The target is the bacterial [ribosomal protein bS18]-alanine N-acetyltransferase.

Target sequence: MNTEFWKAGDRTSTVLSVTDLQTDFAMRRMRPSDLDVVVQNEALAVAEHPWNKRVFIDCLRAGYQCWVLGNNDRLIGHGVMSVAIGESHLLTLCVHPDYQRAGHGRRILQFLLERAQREEAEVCYLEVRSSNETAKSLYRSMGFLPIGERKNYYPSEHGREDAIIMSRQLP

Starting minibinder sequence: MSKKSPQELEFEYNNLKKEIEDLLKGIKDKKEKKKEYKKLTKADKGDMKKINEKLTKFVEELKKKQ

Predicted starting complex, target first:
């Protein structure tokens, strides 16, 4: 599943949006009416094989934890987590490129982990591209540790790339 | 489609887990069946296709107890 952040790098689009971007963002449940924006943000933030609308519809129907971060004006991020039988699995975590490197990804993931704990999950799993050092650093800082890999898990420009499987225990 | 991608297998696995959790709410011997579930997922570590095949059969078994 797509758990990668887009690296913000040389972002210069902040002039008009900075004041708007830093106020009053809150987590709320994802709704079907959000999906055009969610898919657009997914496509902007995920370099290869972003989720399409059908995948998000399926997640909503399956009863997964599907949440967005935003305000009345815009959605700036989203996350989807499966929770079942004492286990949780982060399936996608996405922050709009203009809002990356400002703590929003950590905020979304922390929120989802707290939801998983309320549903009595004892562990959270995720996959991340072996090359995605920024995402791996975030996950490690939040207590995730590598536990294995899946060979050729992710499509890439010139074939396929391995996934690192990471997990975190939930008290 | 010729075969399922690793991501499709992972998504299928998560859906099966969710379905099993719901089915377990409706049966008397849920502790015993949860124990069976854990054995199934341990037996084929690293082979998601094999795990999913066994969990699909387990779902069918639980449905018969409804």

All structures and changes in binding described here are computed predictions, not laboratory measurements.

## Variant 1: E21R

The starting design is our first reference. In its first helix, E21 rests against target A84 and hydrogen-bonds to the backbone of target I85. Predicted binding by the E21R variant trails far behind that of the reference. The binder can no longer be placed reliably on the target, so there are no new contacts to inspect. Arginine is longer and oppositely charged, and probably cannot reproduce glutamate's bond to the backbone.

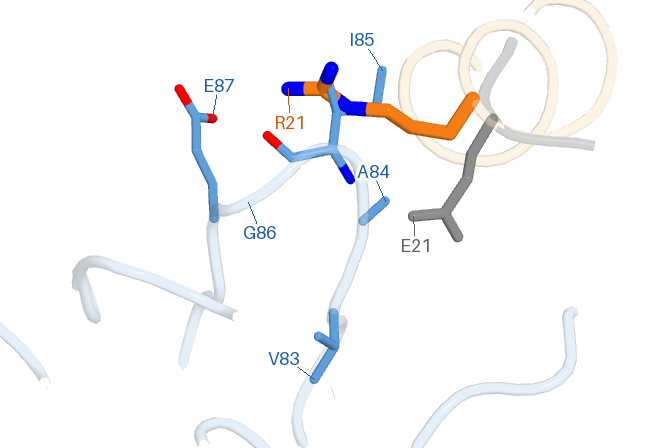
E21R beside target A84, I85 and E87, with the old side chain in gray, the new one in orange and target residues in blue. Only one of the repeated predictions is pictured each time, with dashes for its possible hydrogen bonds; the text counts only contacts that most of the models share.

## Variant 2: Y37E

Y37E replaces a tyrosine in the binder's second helix that leans on target I85. The predicted effect on binding is strongly unfavorable, and no dependable arrangement of the complex emerges. A likely reason is that isoleucine's hydrocarbon side chain is well served by a broad aromatic neighbor and poorly served by a charged one.

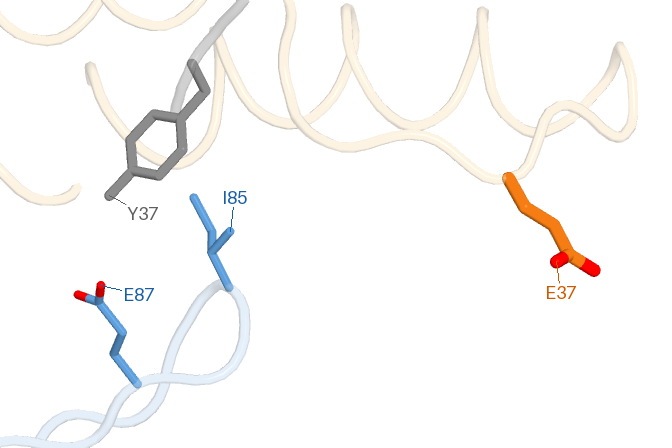
Y37E with target I85 and E87.

## Variant 3: P6S

Near the start of the binder's first helix, P6 lies against target Y153, and P6S makes it small and polar. In the modelled complex, this variant binds about as favorably as the reference. Serine still meets Y153, although binder Q7 loses its hydrogen bond to that residue's backbone. The contact apparently does not require a proline ring, but with nothing gained, P6 stays.

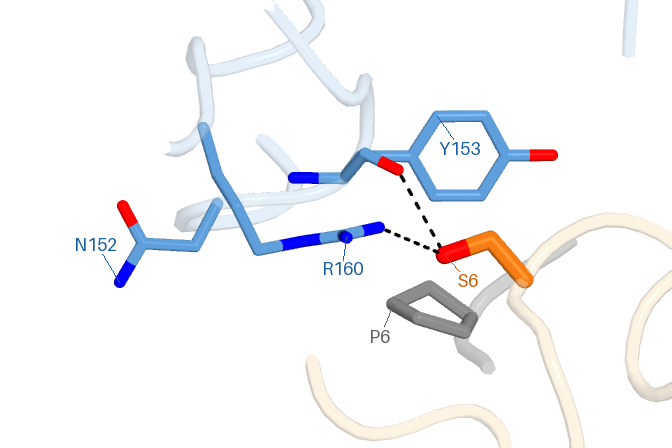
P6S with target N152, Y153 and R160.

## Variant 4: P6E

P6E puts a negative charge in place of the same proline next to target Y153. The bottom line is that predicted binding is essentially unaffected. Glutamate also keeps the Y153 contact, and binder Q7 again gives up its bond to the target backbone. Together, the two variants suggest that position 6 is tolerant and that this bond contributes little.

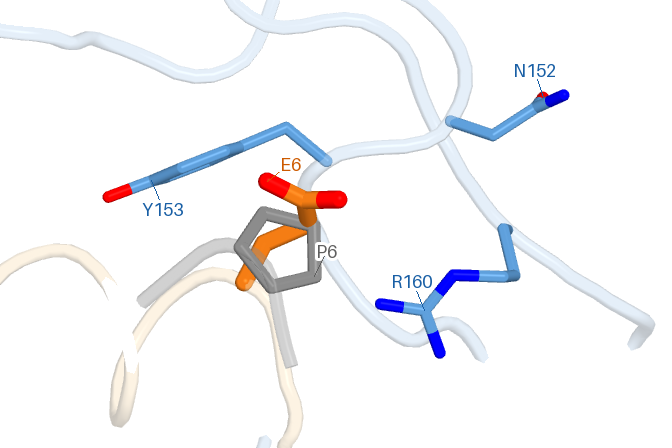
P6E with target N152, Y153 and R160.

## Variant 5: E21Y

E21Y introduces an aromatic ring where the binder's glutamate touches target A84 and bonds to the backbone of target I85. Computed binding falls far short of the reference, and the binder's position becomes uncertain. Arginine and tyrosine differ greatly, yet both are bulkier than glutamate and lack its carboxylate. The site may need a good hydrogen-bond acceptor of just this reach.

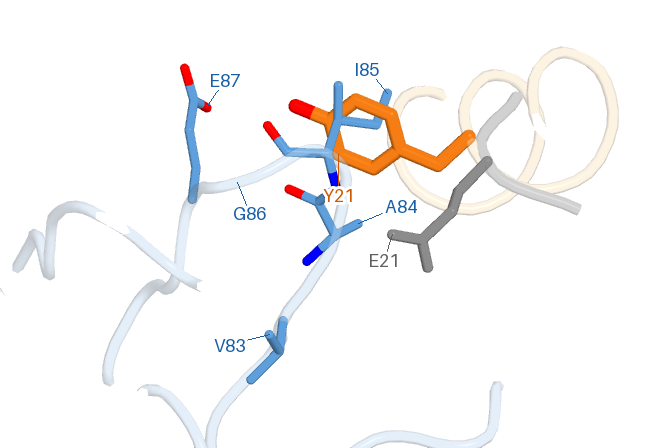
E21Y alongside the target segment from V83 to E87.

## Variant 6: K45I

K45 sits in the loop between the binder's second and third helices and has no lasting contact with the target. K45I makes it hydrophobic. The predicted effect is favorable, and this variant becomes the reference.

The isoleucine nestles against I147 and I165 on the target's strands, and the binder shifts. Binder P6 now reaches target Y154 and P155, while binder Q7 moves its hydrogen bond from the backbone of target Y153 to that of H49. Binder E10 loses its hydrogen bond to target H89 and its salt bridge to target R150. Covering the hydrophobic patch plausibly outweighs these polar losses.

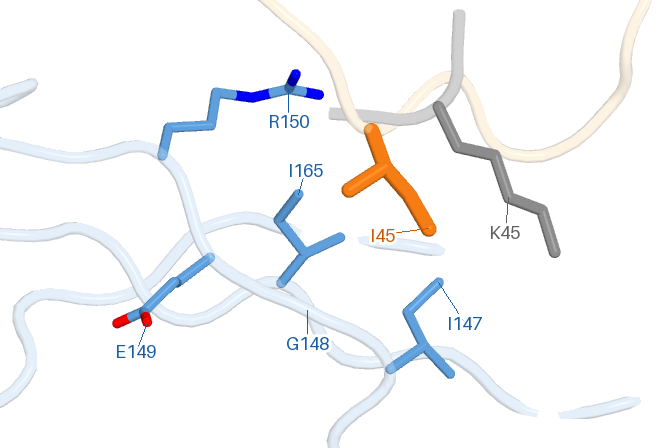
K45I with target I147, R150 and I165.

## Variant 7: M48L

In the new reference, M48 of the binder's third helix lies against target R150 and Y153. M48L exchanges one hydrophobic side chain for another. In the modelled complex, the variant binds far less favorably than the reference, with no well-defined placement. Leucine's branched shape may fit badly where flexible methionine can adapt, though no contacts are available to confirm this.

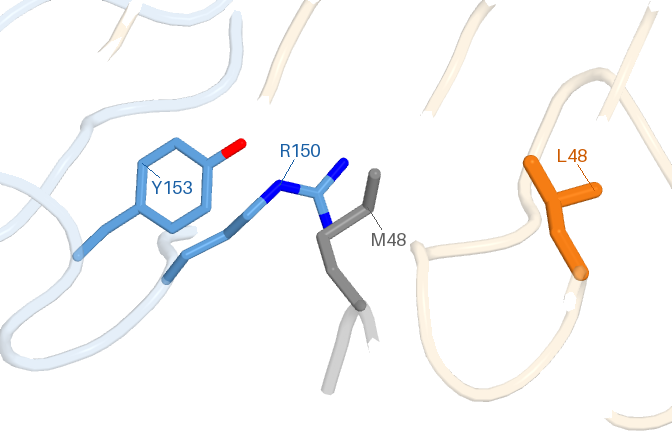
M48L with target R150 and Y153.

## Variant 8: E10R

Binder E10 touches target H89 and Y153, hydrogen-bonds to the latter, and sits near the like charge of target E127. E10R reverses its charge. The net result is poorer predicted binding.

Arginine forms a salt bridge with E127, hydrogen-bonds to H89 and contacts target L91, but it also lies close to the target's positive R150. Binder F11 gains contacts with target W51, V55 and L91, while binder P6 leaves target Y154 and P155 and binder Q7 loses its bond to target H49. The change seems to trade one repulsion for another while loosening the start of the helix.

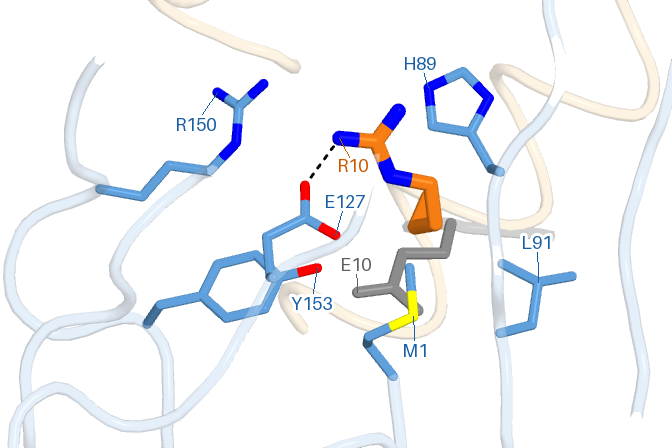
E10R among target H89, L91, E127, R150 and Y153.

## Variant 9: K17A

K17A shortens a first-helix lysine that lies along target I85 and forms a salt bridge with target E87. Predicted binding drops far below that of the reference, and the complex has no trustworthy geometry. Lysine offers both a hydrocarbon stem and a charged tip, and alanine's methyl group probably replaces neither.

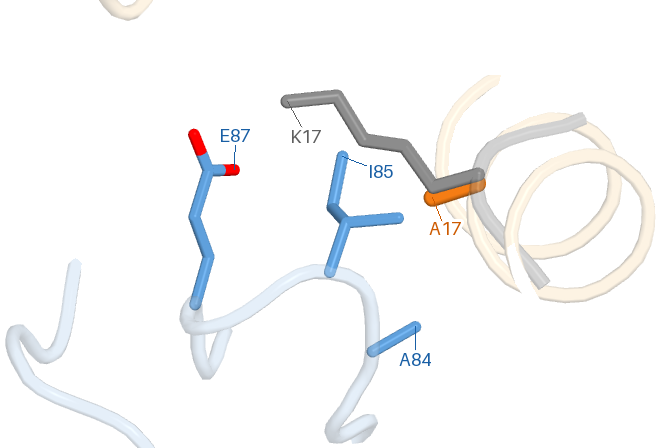
K17A with target A84, I85 and E87.

## Variant 10: K3F

K3, in the loop at the binder's N-terminus, sits near another positive charge, target R160. K3F swaps it for an uncharged ring. The computed effect on binding is unfavorable. Phenylalanine finds no consistent partner on the target, and the contacts do not explain the decline. Removing an apparent repulsion does not guarantee a gain.

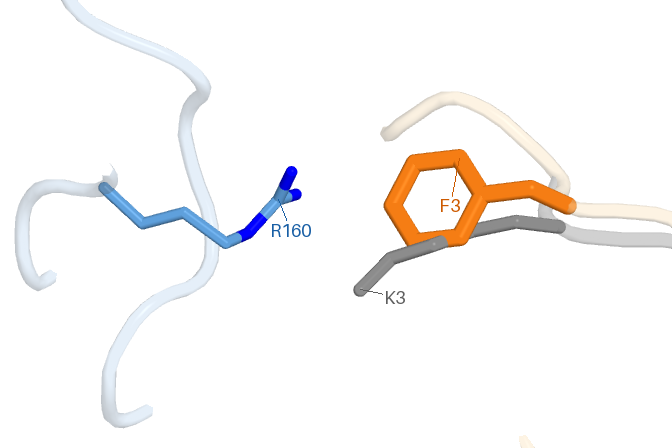
K3F with target R160.

## Variant 11: K18M

Binder K18 rests on target Y64 and hydrogen-bonds to the backbone of target V83. K18M keeps a long, flexible chain but removes the amino group. In the modelled complex, this variant binds much less favorably than the reference and has no settled position. The charged, hydrogen-bonding tip appears to matter, since a similar shape alone is not enough.

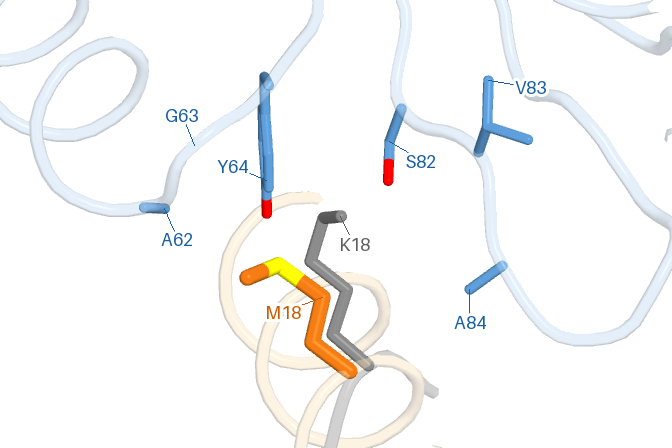
K18M with target Y64, S82, V83 and A84.

## Variant 12: K18W

K18W puts a large aromatic side chain in place of the same lysine, between target Y64 and V83. The bottom line is much poorer predicted binding, again without a reliable placement. Tryptophan could in principle stack on a tyrosine, but this result and K18M both suggest that hydrophobic surface cannot stand in for lysine's amino group here.

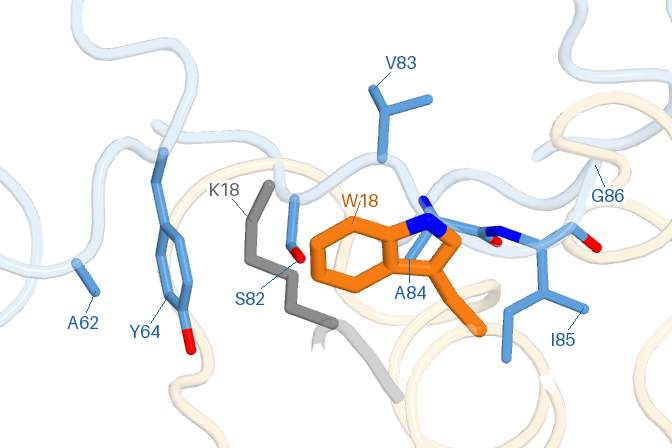
K18W with target Y64, V83, A84 and I85.

## Variant 13: N15W

One helical turn earlier, binder N15 hydrogen-bonds to target Y64. N15W replaces its small amide with an indole ring. Binding is predicted to lag far behind the reference, and no convincing complex forms. Loss of the hydrogen bond, crowding around Y64, or both could be responsible.

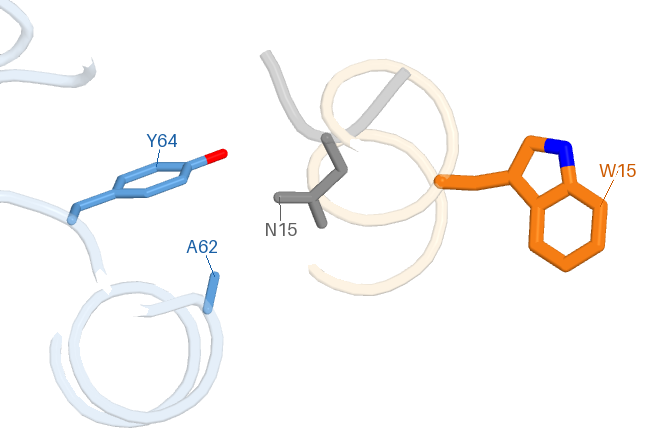
N15W with target A62 and Y64.

## Variant 14: L40K

L40, in the binder's second helix, is another neighbor of target I85, and L40K gives it a positive charge. The predicted effect is severely unfavorable, leaving the binder's position unresolved. As with Y37E, a charge replaces a largely nonpolar side chain near I85. This may disturb the interface or the packing between the binder's own helices.

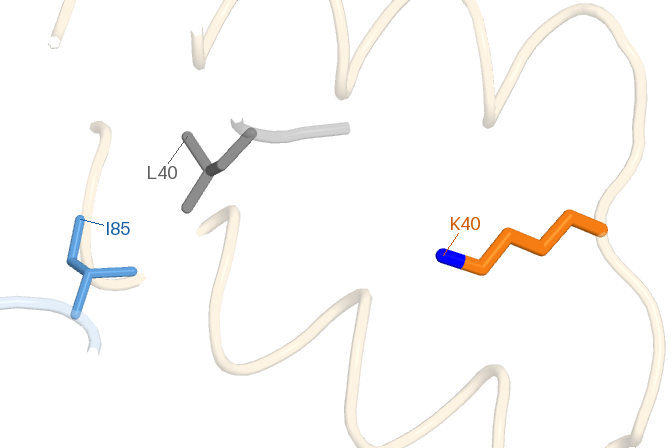
L40K with target I85.

## Variant 15: Y37F

In the current reference, binder Y37 both touches target I85 and hydrogen-bonds to its backbone. Y37F removes only the hydroxyl group. In the modelled complex, the variant binds more favorably, and it becomes the reference, carrying K45I with it.

Phenylalanine contacts target I85 and E87. Binder L24 and K34 now reach I85, while binder L40 no longer does, and binder Y13 exchanges its contact and hydrogen bond with target Y125 for a contact with target H89. Read alongside Y37E, this suggests that the ring is the useful part, and that dropping the hydroxyl lets the helices settle better around I85.

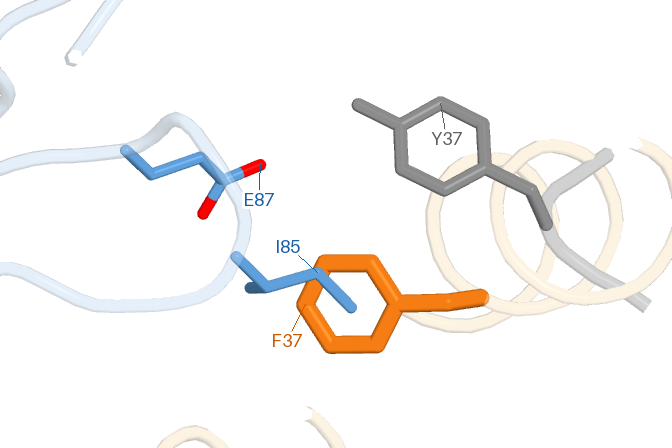
Y37F with target I85 and E87.

## Variant 16: G46N

G46 follows I45 in the binder's loop and only grazes target E149 and R150. G46N gives it a side chain. The net result is far poorer predicted binding. Asparagine merely brushes the same residues and target I165, but the binder shifts. Its Q7 and N14 lose their hydrogen bonds to target H49 and S82, respectively, and its L24 leaves target I85. Glycine's small size or backbone freedom may be what lets the loop fit.

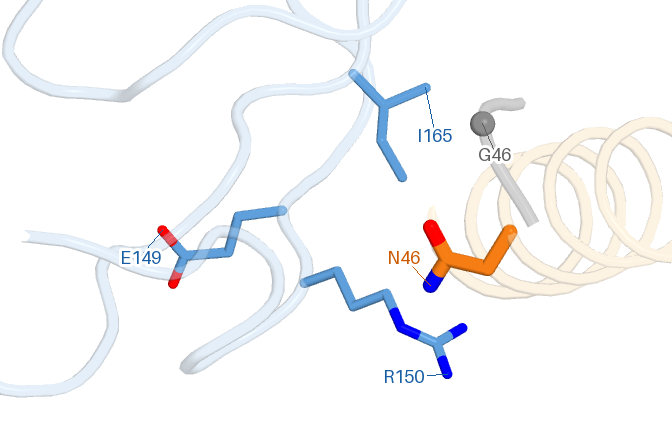
G46N with target E149, R150 and I165.

## Variant 17: M48A

Binder M48 now rests against target R150, and M48A trims it to a methyl group. Predicted binding resembles that of the reference, which keeps its methionine. Alanine still touches R150, so a long side chain seems unnecessary. The earlier M48L result may therefore reflect leucine's shape more than the absence of methionine, although that change was made on a different reference.

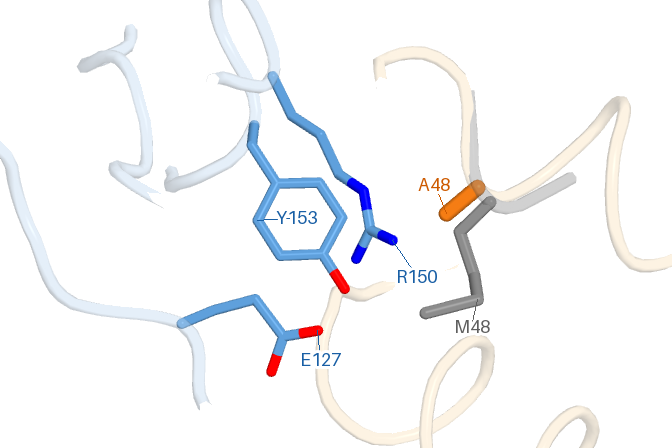
M48A with target E127, R150 and Y153.

## Variant 18: K17S

Binder K17 still lies along target I85 and pairs with target E87. K17S substitutes a short polar side chain. The computed effect on binding is strongly unfavorable. Serine makes only glancing contact with target A84 and I85, and the salt bridge is gone. As with alanine, the likely problem is a lack of both reach and positive charge.

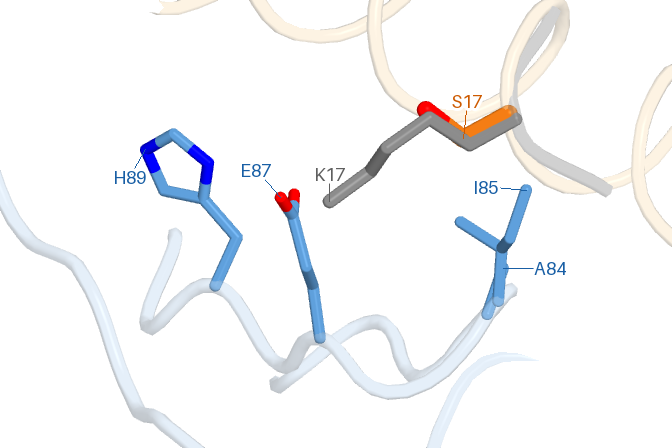
K17S with target A84, I85, E87 and H89.

## Variant 19: E61K

E61K reverses a charge in the binder's third helix, at a position with no persistent target contact. In the modelled complex, the variant binds less favorably than the reference. Lysine does not engage the target either, yet binder E21 and L24 lose their packing against target I85 while binder I20 moves onto it. An indirect effect through the helical bundle is possible, but the contacts leave the cause unclear.

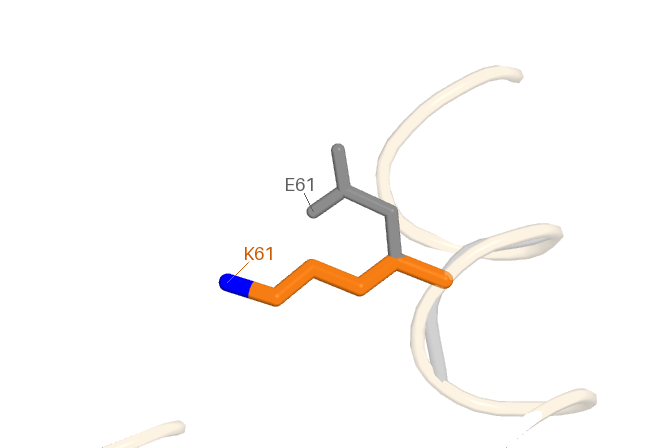
E61K on the binder, with no target residue near enough to draw.

## The final design

The best design is variant 15, which combines K45I and Y37F. Its interface is modelled with confidence, and its predicted binding is far better than that of the starting design.

Final sequence: MSKKSPQELEFEYNNLKKEIEDLLKGIKDKKEKKKEFKKLTKADIGDMKKINEKLTKFVEELKKKQ

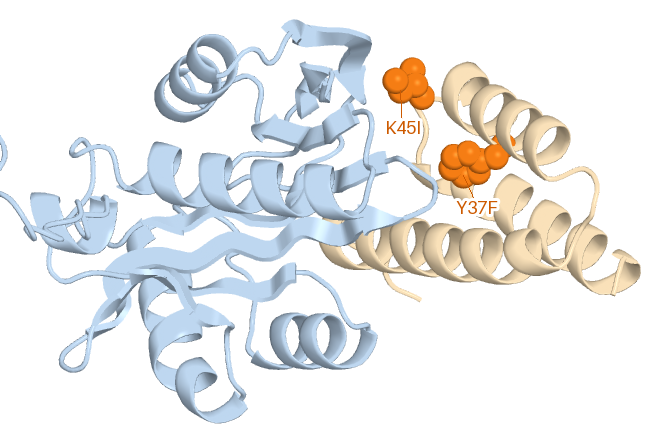
The whole final complex, with the target in pale blue, the binder in pale orange and the changed side chains, F37 and I45, as orange spheres.

## What this target wants from a binder

The predictions favor nonpolar contact at two places on the target. One is I85, surrounded by binder K17, E21, L24, K34 and F37, where position 37 does best with an aromatic ring lacking a hydroxyl. The other is the patch formed by I147 and I165, which suits an isoleucine at binder position 45, followed by glycine at 46.

Along the binder's first helix, the predictions favor keeping specific polar side chains: a long, positive K17 for target E87, an acidic E21 for the backbone of target I85, and a small amide at 15 and a lysine at 18 beside target Y64. Binder E10 fares better than arginine between target E127 and R150. Binder Q7, F11, Y13 and N14 also line the interface, but they were never changed, so their preferences are untested. Binder position 6 tolerates serine or glutamate, and position 48 tolerates alanine.

In the binder, the predictions argue against shortening K17, putting large aromatic rings at 15, 18 or 21, removing the charge at 18 or reversing it at 21, and introducing charge at 37 or 40. They also disfavor asparagine at 46 and leucine at 48. Even peripheral positions call for care, since K3F and E61K both weaken predicted binding without making any lasting contact with the target.